Researcher: The surface to be covered is a stretch of beta sheet and an adjoining helix on an SRPBCC family protein from Aeromicrobium.

The target sequence is: MSRKTPVAPLEASIHVDAPPSAVWAVVSDQRRMNEWSPETWKQKFFGGEVGVGTRSLNLNKRKGFVWPTASRVVEFVPEKRIAFYVYGPGAQWSYDLEPVDGGTKVVERRELKGGKRTIASQVTAALALGGIAEHDVELLAGMKSTLERIKAEAERA

The starting minibinder, 72 residues long, is: QFILDSGTSEKRAKYLINSRIFLDDFAEEVRDDDDDDEFLSTVSEFAREFMEAAFSDTGEFERFIDRFFAEN

Here is the predicted structure of the unmutated complex.
Amino acid sequence: MSRKTPVAPLEASIHVDAPPSAVWAVVSDQRRMNEWSPETWKQKFFGGEVGVGTRSLNLNKRKGFVWPTASRVVEFVPEKRIAFYVYGPGAQWSYDLEPVDGGTKVVERRELKGGKRTIASQVTAALALGGIAEHDVELLAGMKSTLERIKAEAERA
Amino acid sequence: QFILDSGTSEKRAKYLINSRIFLDDFAEEVRDDDDDDEFLSTVSEFAREFMEAAFSDTGEFERFIDRFFAEN
């Protein structure tokens, strides 16, 4: 019973002591993503106001390795959900906000959409053999770090 | 930096070949999935120029990055 299975989504969550509106102001502000995401170094945005269809060209940096990705916002539901597709890894990232007693639960997910493996994913694995071996483990740690920064920003009043 | 790594000739060549493959796949994915002309043009231009800058010295690479992202 050996079959190639889809890569399971990565997921992390955090409780934020602020209402959904305050959390939404942070997670929906794609222009400030580099303040929260540990790998994002530079961004160039296309179009005006952030919403479905907002696109960016991103430059990521980690341990002296620099690589581009591009993003497009694909879901934008105020105070509830933002999702964006990332070209390169072929992944969709999302933040879901749930009102809870005392604040907001924020769930961050990374999913590999479309079912196809990008050549960029394969190249990244090859480069890891040349110097970066633990990217997926560090990705989950980075997701948790992003949530902590979002929490800190949303709770600042 | 990885681009200016002074490793063996074999390791450097492997890195450069893989970087070219990555950039071609990245640009093609955007082109095949998206229809915004400004975005597509910018991604294509970036992918091409990024590779040229990666073969340059650190100063030229940094100037390329600064120039390209100056209008954010």

Modeller: Three binder helices lie across that surface. The target offers a nonpolar patch around L57, V66 and P68, bordered by positively charged K42, K44, R55 and R72. All structures and binding effects here are computed, not measured.

Researcher: Call the best design so far the reference, and build each candidate from it. True or false: the changes E29D, D36A and F50Y make a weaker binder.

Modeller: True, it is predicted to be weaker, so the starting design stays. Binder A36 loses the salt bridge to target R55. The shorter D29 trades hydrogen bonds with target Y85 and G88 for one with Y87 and a bridge to R72, while binder D34 loses both its bridges. Binder Y50 gains a hydrogen bond to the target's V66 backbone, but no change can be judged alone.

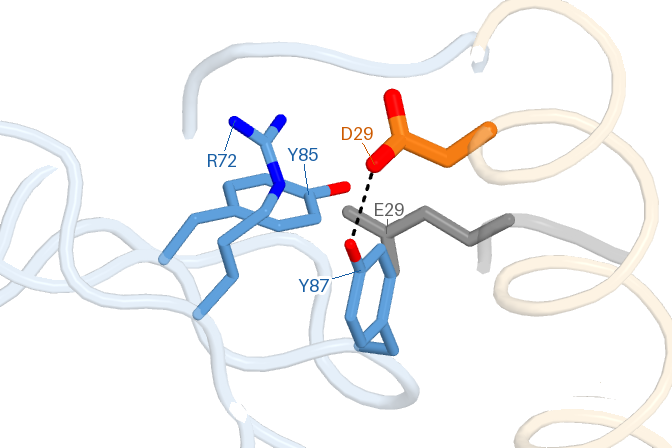
E29D near target R72, Y85 and Y87, with the old side chain overlaid in gray, the new one orange and target residues blue. Each close-up shows one of several predicted models, with close polar atoms joined by dashes; the text counts only contacts that most of the models share.

Researcher: Would N18M, F39Y and F46Y be a step backward?

Modeller: No, the prediction is more like standing still, and the reference stays. Binder M18 touches more of the target helix, and Y46 hydrogen-bonds to the target's N58 backbone. However, binder Y39 loses contact with target A70 and Y87, so gains and losses may cancel.

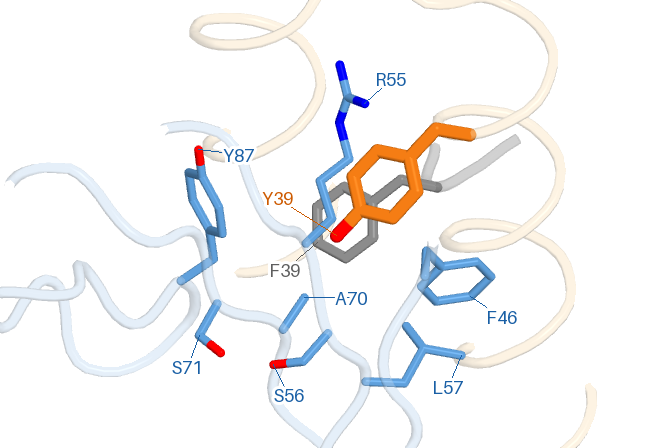
F39Y with target F46, R55, A70 and Y87.

Researcher: What is the expected outcome of Q1D with T42Y?

Modeller: Binding is likely improved, and this candidate becomes the reference. Binder position 1 goes from grazing target F65 to no lasting contact. Binder Y42 keeps threonine's contacts with target K44 and F46 and also reaches L57. The larger ring plausibly covers more nonpolar surface, though its effect is not isolated.

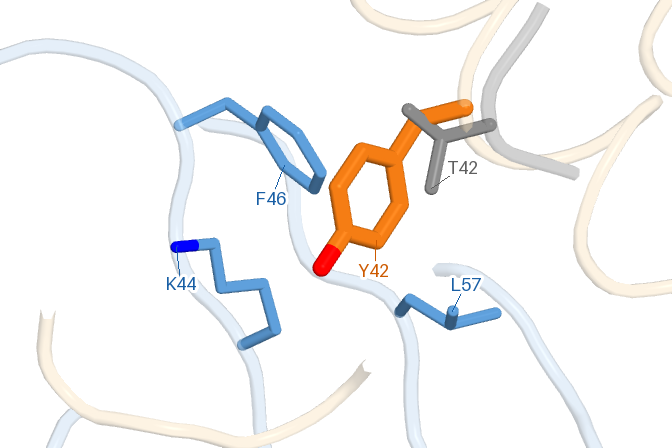
T42Y with target K44, F46 and L57.

Researcher: Would D34L, Y42Q and F69M raise or lower binding?

Modeller: Most likely lower it, and by a lot. Binder L34 cannot form aspartate's salt bridges to target R55 and R72, and Q42 retains only target F46. Binder F69 lies across target K42 to K44 and L57 to L59, whereas methionine touches only K42. Lost charge pairing and lost packing could both contribute.

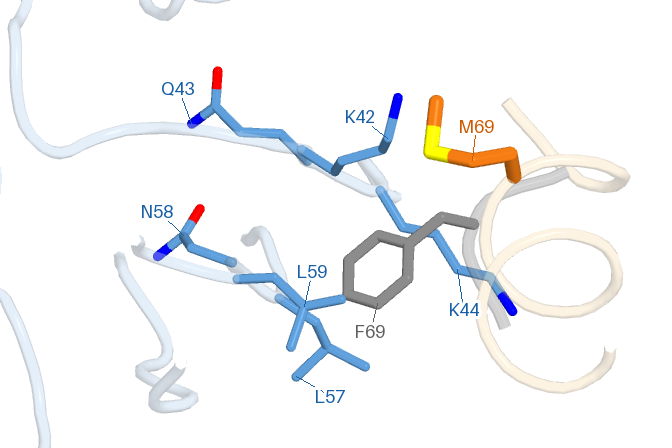
F69M with target K42 to K44 and L57 to L59.

Researcher: Would Y15I with Y42M hurt the binder's grip?

Modeller: Yes, the modelled grip weakens. Binder I15 gives up tyrosine's contact with target F65, and M42 keeps target F46 but loses K44 and L57. Both replacements are hydrophobic, yet neither reproduces the ring's contacts.

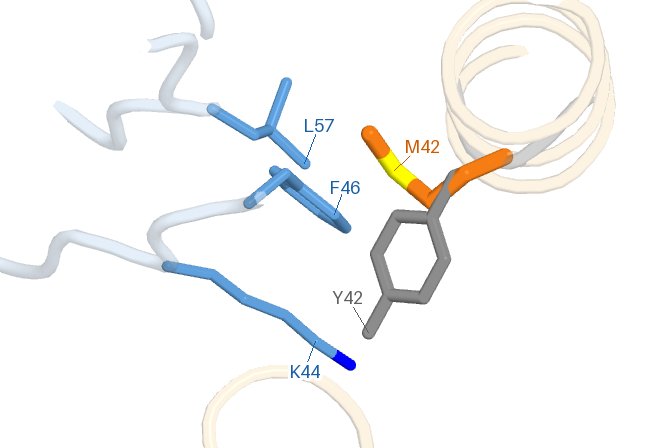
Y42M with target K44, F46 and L57.

Researcher: How do F39Q and F50V affect the thermodynamic favourability of binding?

Modeller: It is predicted to drop steeply. Binder Q39 keeps target F46 and R55 but loses S56 and A70. The small V50 no longer reaches target L59, V66 or P68, and the binder shifts on the surface. The two rings may help seat it.

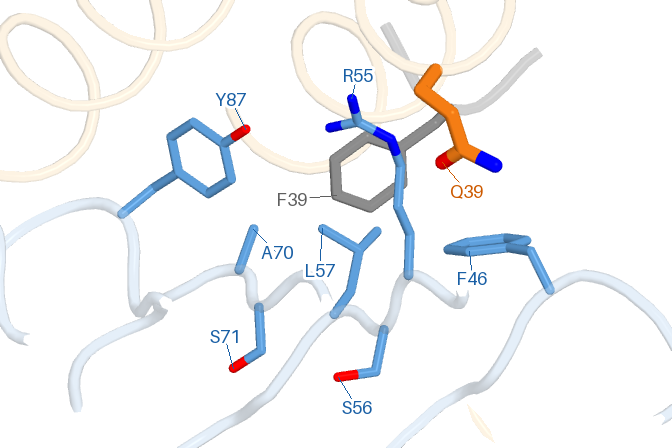
F39Q with target F46, R55, S56 and A70.

Researcher: True or false: Y42L with F46H weakens binding.

Modeller: True, predicted binding is far weaker. In the reference, both binder rings meet target L57, and binder F46 also meets target P68. This candidate cannot be placed reliably, so its contacts are unknown. Polar histidine may suit that patch poorly, but this is conjecture.

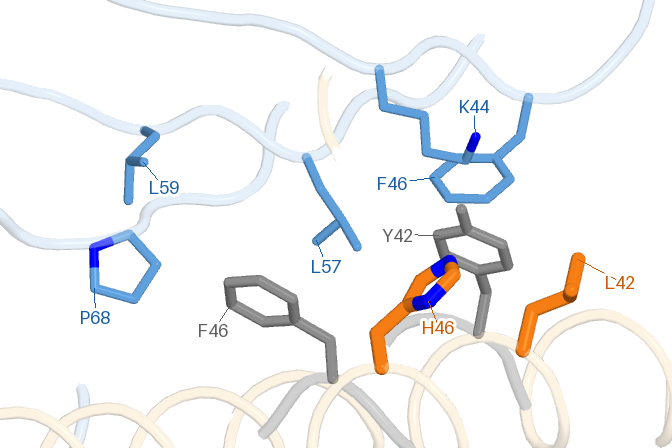
F46H and Y42L with target K44, F46, L57 and P68.

Researcher: Would F26L with A70S set the binder back?

Modeller: Yes, computed binding worsens. Binder L26 keeps target P68, T69 and Y87 but loses target A70, perhaps because leucine fills less space than the ring. The binder's own position 70 only brushes target K44, before and after.

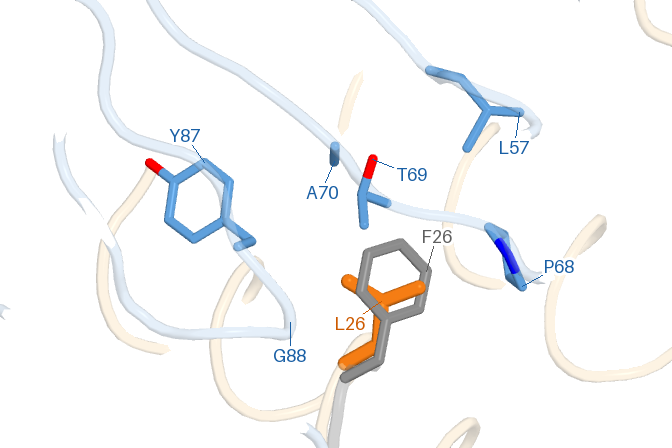
F26L with target P68, T69, A70 and Y87.

Researcher: How should N18Q with Y42A compare with the reference?

Modeller: Binding is likely comparable, and neither change is kept. Binder Q18 touches target V123 and L127 just as asparagine does, while A42 loses target K44 and L57. The contacts do not explain why this is tolerated, though new hydrogen bonds to the target backbone at G64 and V66 might compensate. The tyrosine appears not to be essential.

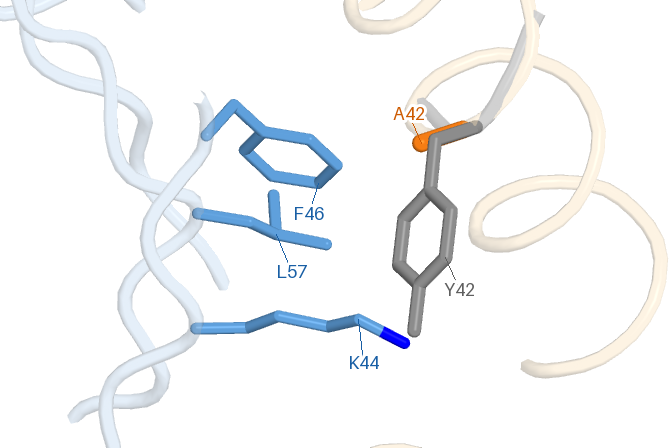
Y42A with target K44, F46 and L57.

Researcher: Would you expect E38K, Y42D and V43L to raise or lower binding?

Modeller: Lower it sharply, most likely. Binder positions 38 and 43 have little target contact either way. Binder D42 retains only target F46, and D34 loses its links to target R72 and Y87. A carboxylate beside a nonpolar ring may be costly, as may an added lysine near this positive surface.

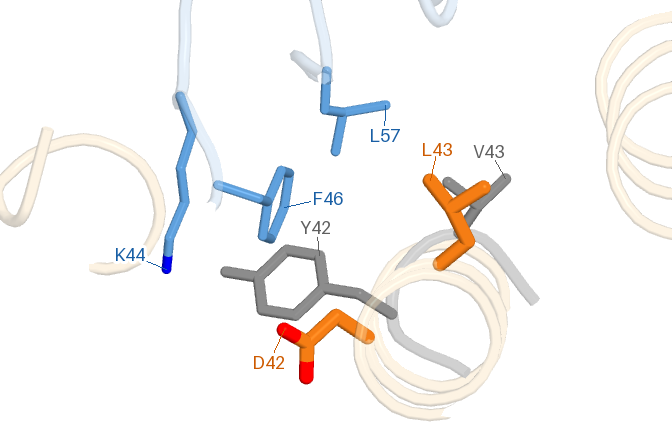
Y42D and V43L with target K44, F46 and L57.

Researcher: Would F2I with F50I loosen the binder's hold?

Modeller: Yes, binding is predicted to weaken. Binder F2 rests on target V66, and F50 on target L59, V66 and P68, while neither isoleucine keeps a stable contact. As with valine, a branched side chain at position 50 seems too short.

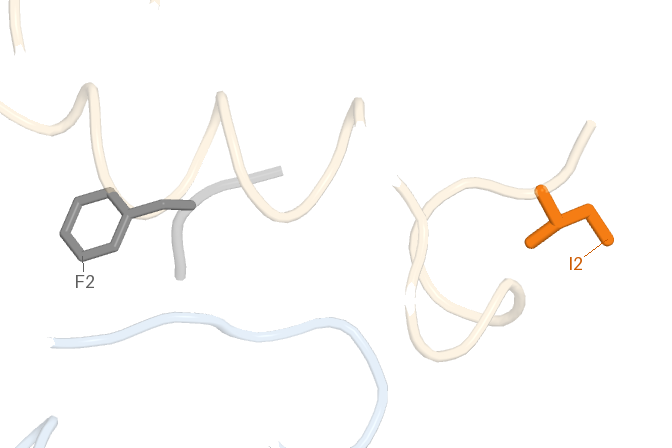
F2I, with the old binder overlaid on the new pose and no target residue near enough to draw.

Researcher: What do F68M and F69W do to the favourability of binding?

Modeller: It goes down in the prediction. Binder position 68 skims target K44 with either side chain. Binder W69 keeps most of phenylalanine's contacts, losing target N58 but hydrogen-bonding to the target's Q43 backbone. These small differences leave the decline unexplained.

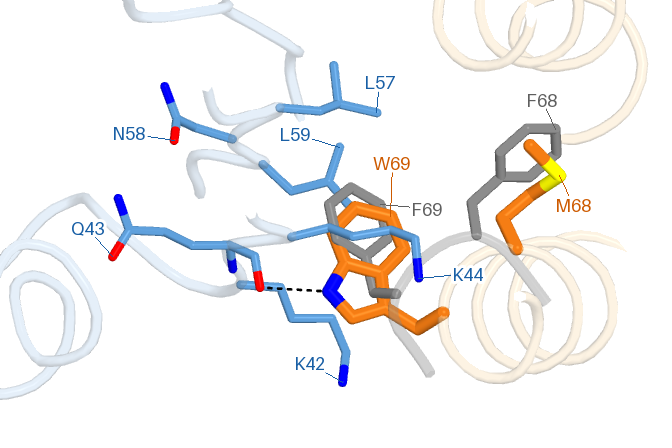
F69W and F68M with target K42 to K44 and L57 to L59.

Researcher: True or false: I3L, D34E and D36W give a weaker binder.

Modeller: True, it is expected to be much weaker. Binder L3 loses target F65, W36 trades a salt bridge to target R55 for contacts with Y87, and the binder repositions. Binder E34 keeps its charge yet loses target R55, R72 and Y87, suggesting that this loop needs suitable geometry as well as charge.

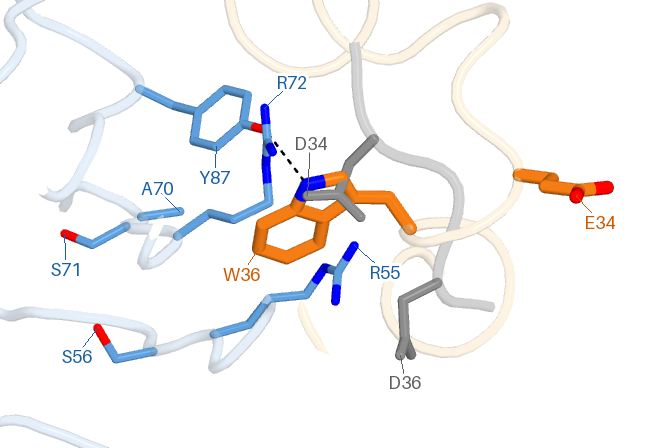
D36W and D34E with target R55, R72 and Y87.

Researcher: Would I21V, E29Q and F50Y be a step backward?

Modeller: No, a predicted step forward, and this candidate becomes the reference. Binder V21 meets target V123, where isoleucine has no lasting contact. Neutral Q29 loses target Y85 and Y87 but keeps its hydrogen bond to the G88 backbone and now nestles against that residue. Binder Y50 still rests on target P68, exchanging its packing against L59 and V66 for a hydrogen bond to the V66 backbone. F50Y also appears in an earlier, poorer candidate, so the credit belongs to the combination.

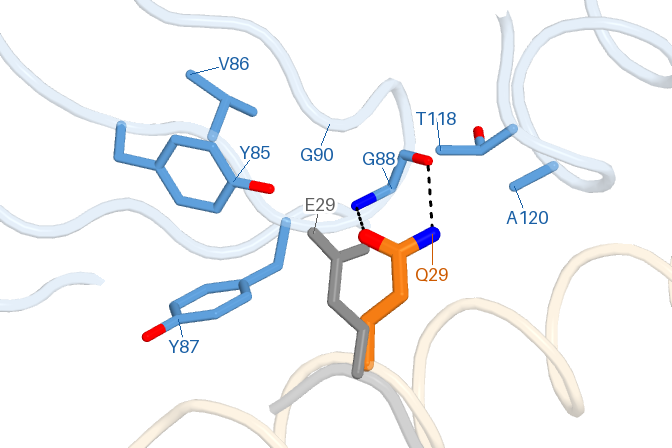
E29Q with target Y85, Y87 and G88.

Researcher: What outcome is expected from V21I, F22D and V30L?

Modeller: Binding is likely badly impaired. Binder F22 sits among target W67, P68, A120 and V123, whereas aspartate merely grazes the target helix. Putting a charge into that nonpolar site is a plausible cause. Binder position 21 also moves from target V123 to A120, while L30 keeps target Y87.

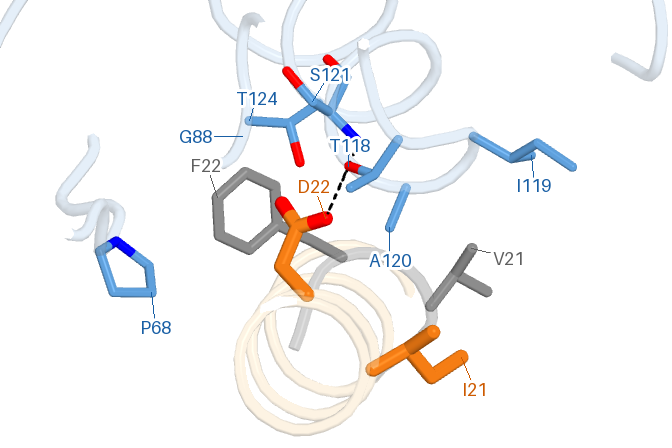
F22D and V21I with target P68, A120, S121 and T124.

Researcher: How is the favourability of binding affected by Q29N, F39H and F61M?

Modeller: Its computed value falls a long way. The shorter binder N29 loses target G88, and M61 loses target V66. Binder H39, like glutamine there, keeps target F46 and R55 but loses S56 and A70. All three helices give up contacts, so the cost may be shared.

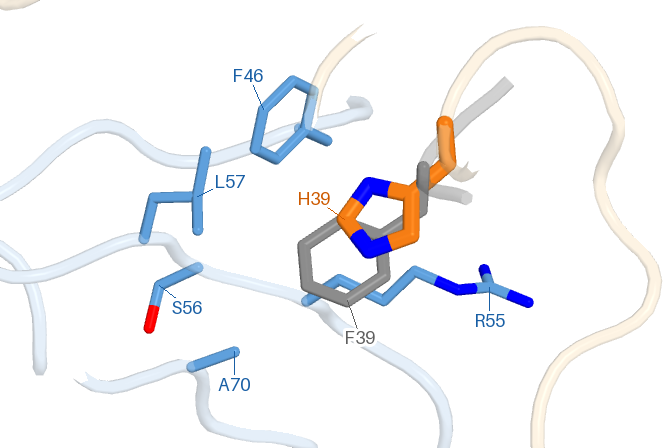
F39H with target F46, R55, S56 and A70.

Researcher: Which design is best overall?

Modeller: The one carrying Q1D, I21V, E29Q, T42Y and F50Y. It is predicted to bind far better than the start, with a confidently modelled interface.

Its sequence is: DFILDSGTSEKRAKYLINSRVFLDDFAEQVRDDDDDDEFLSYVSEFAREYMEAAFSDTGEFERFIDRFFAEN

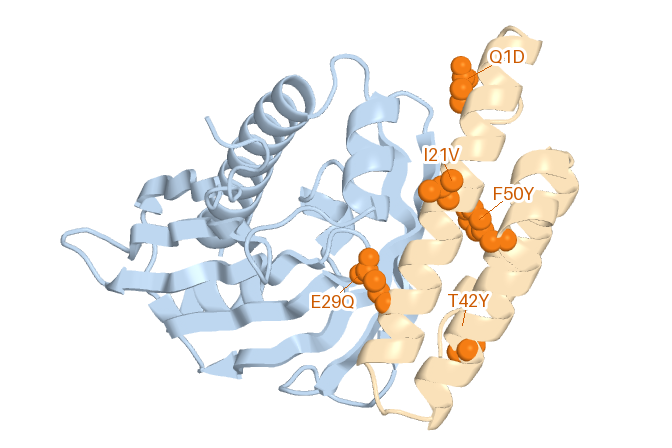
The final complex, with the target pale blue, the binder pale orange and side chains that differ from the start as orange spheres.

Researcher: What does this target want from a binder?

Modeller: The predictions favor aromatic coverage of the sheet, although every candidate combines changes, so single-position lessons are inferences. Binder F22, F26 and F46 gather around target P68, binder F39 spans target F46 to A70, and binder F69 crosses two target strands. Binder position 50 seems to need a ring's reach, and Y15 covers target F65. Tyrosine suits binder position 42, though alanine is tolerated alongside N18Q.

At the edges, the predictions favor an acidic binder loop, with D34 pairing with target R55 and R72. They also favor binder V21 against the target helix together with Q29 and Y50 hydrogen-bonding to the target backbone. They argue against shrinking the central phenylalanines, replacing them with charged or small polar residues, and putting bulky hydrophobic side chains into the acidic loop.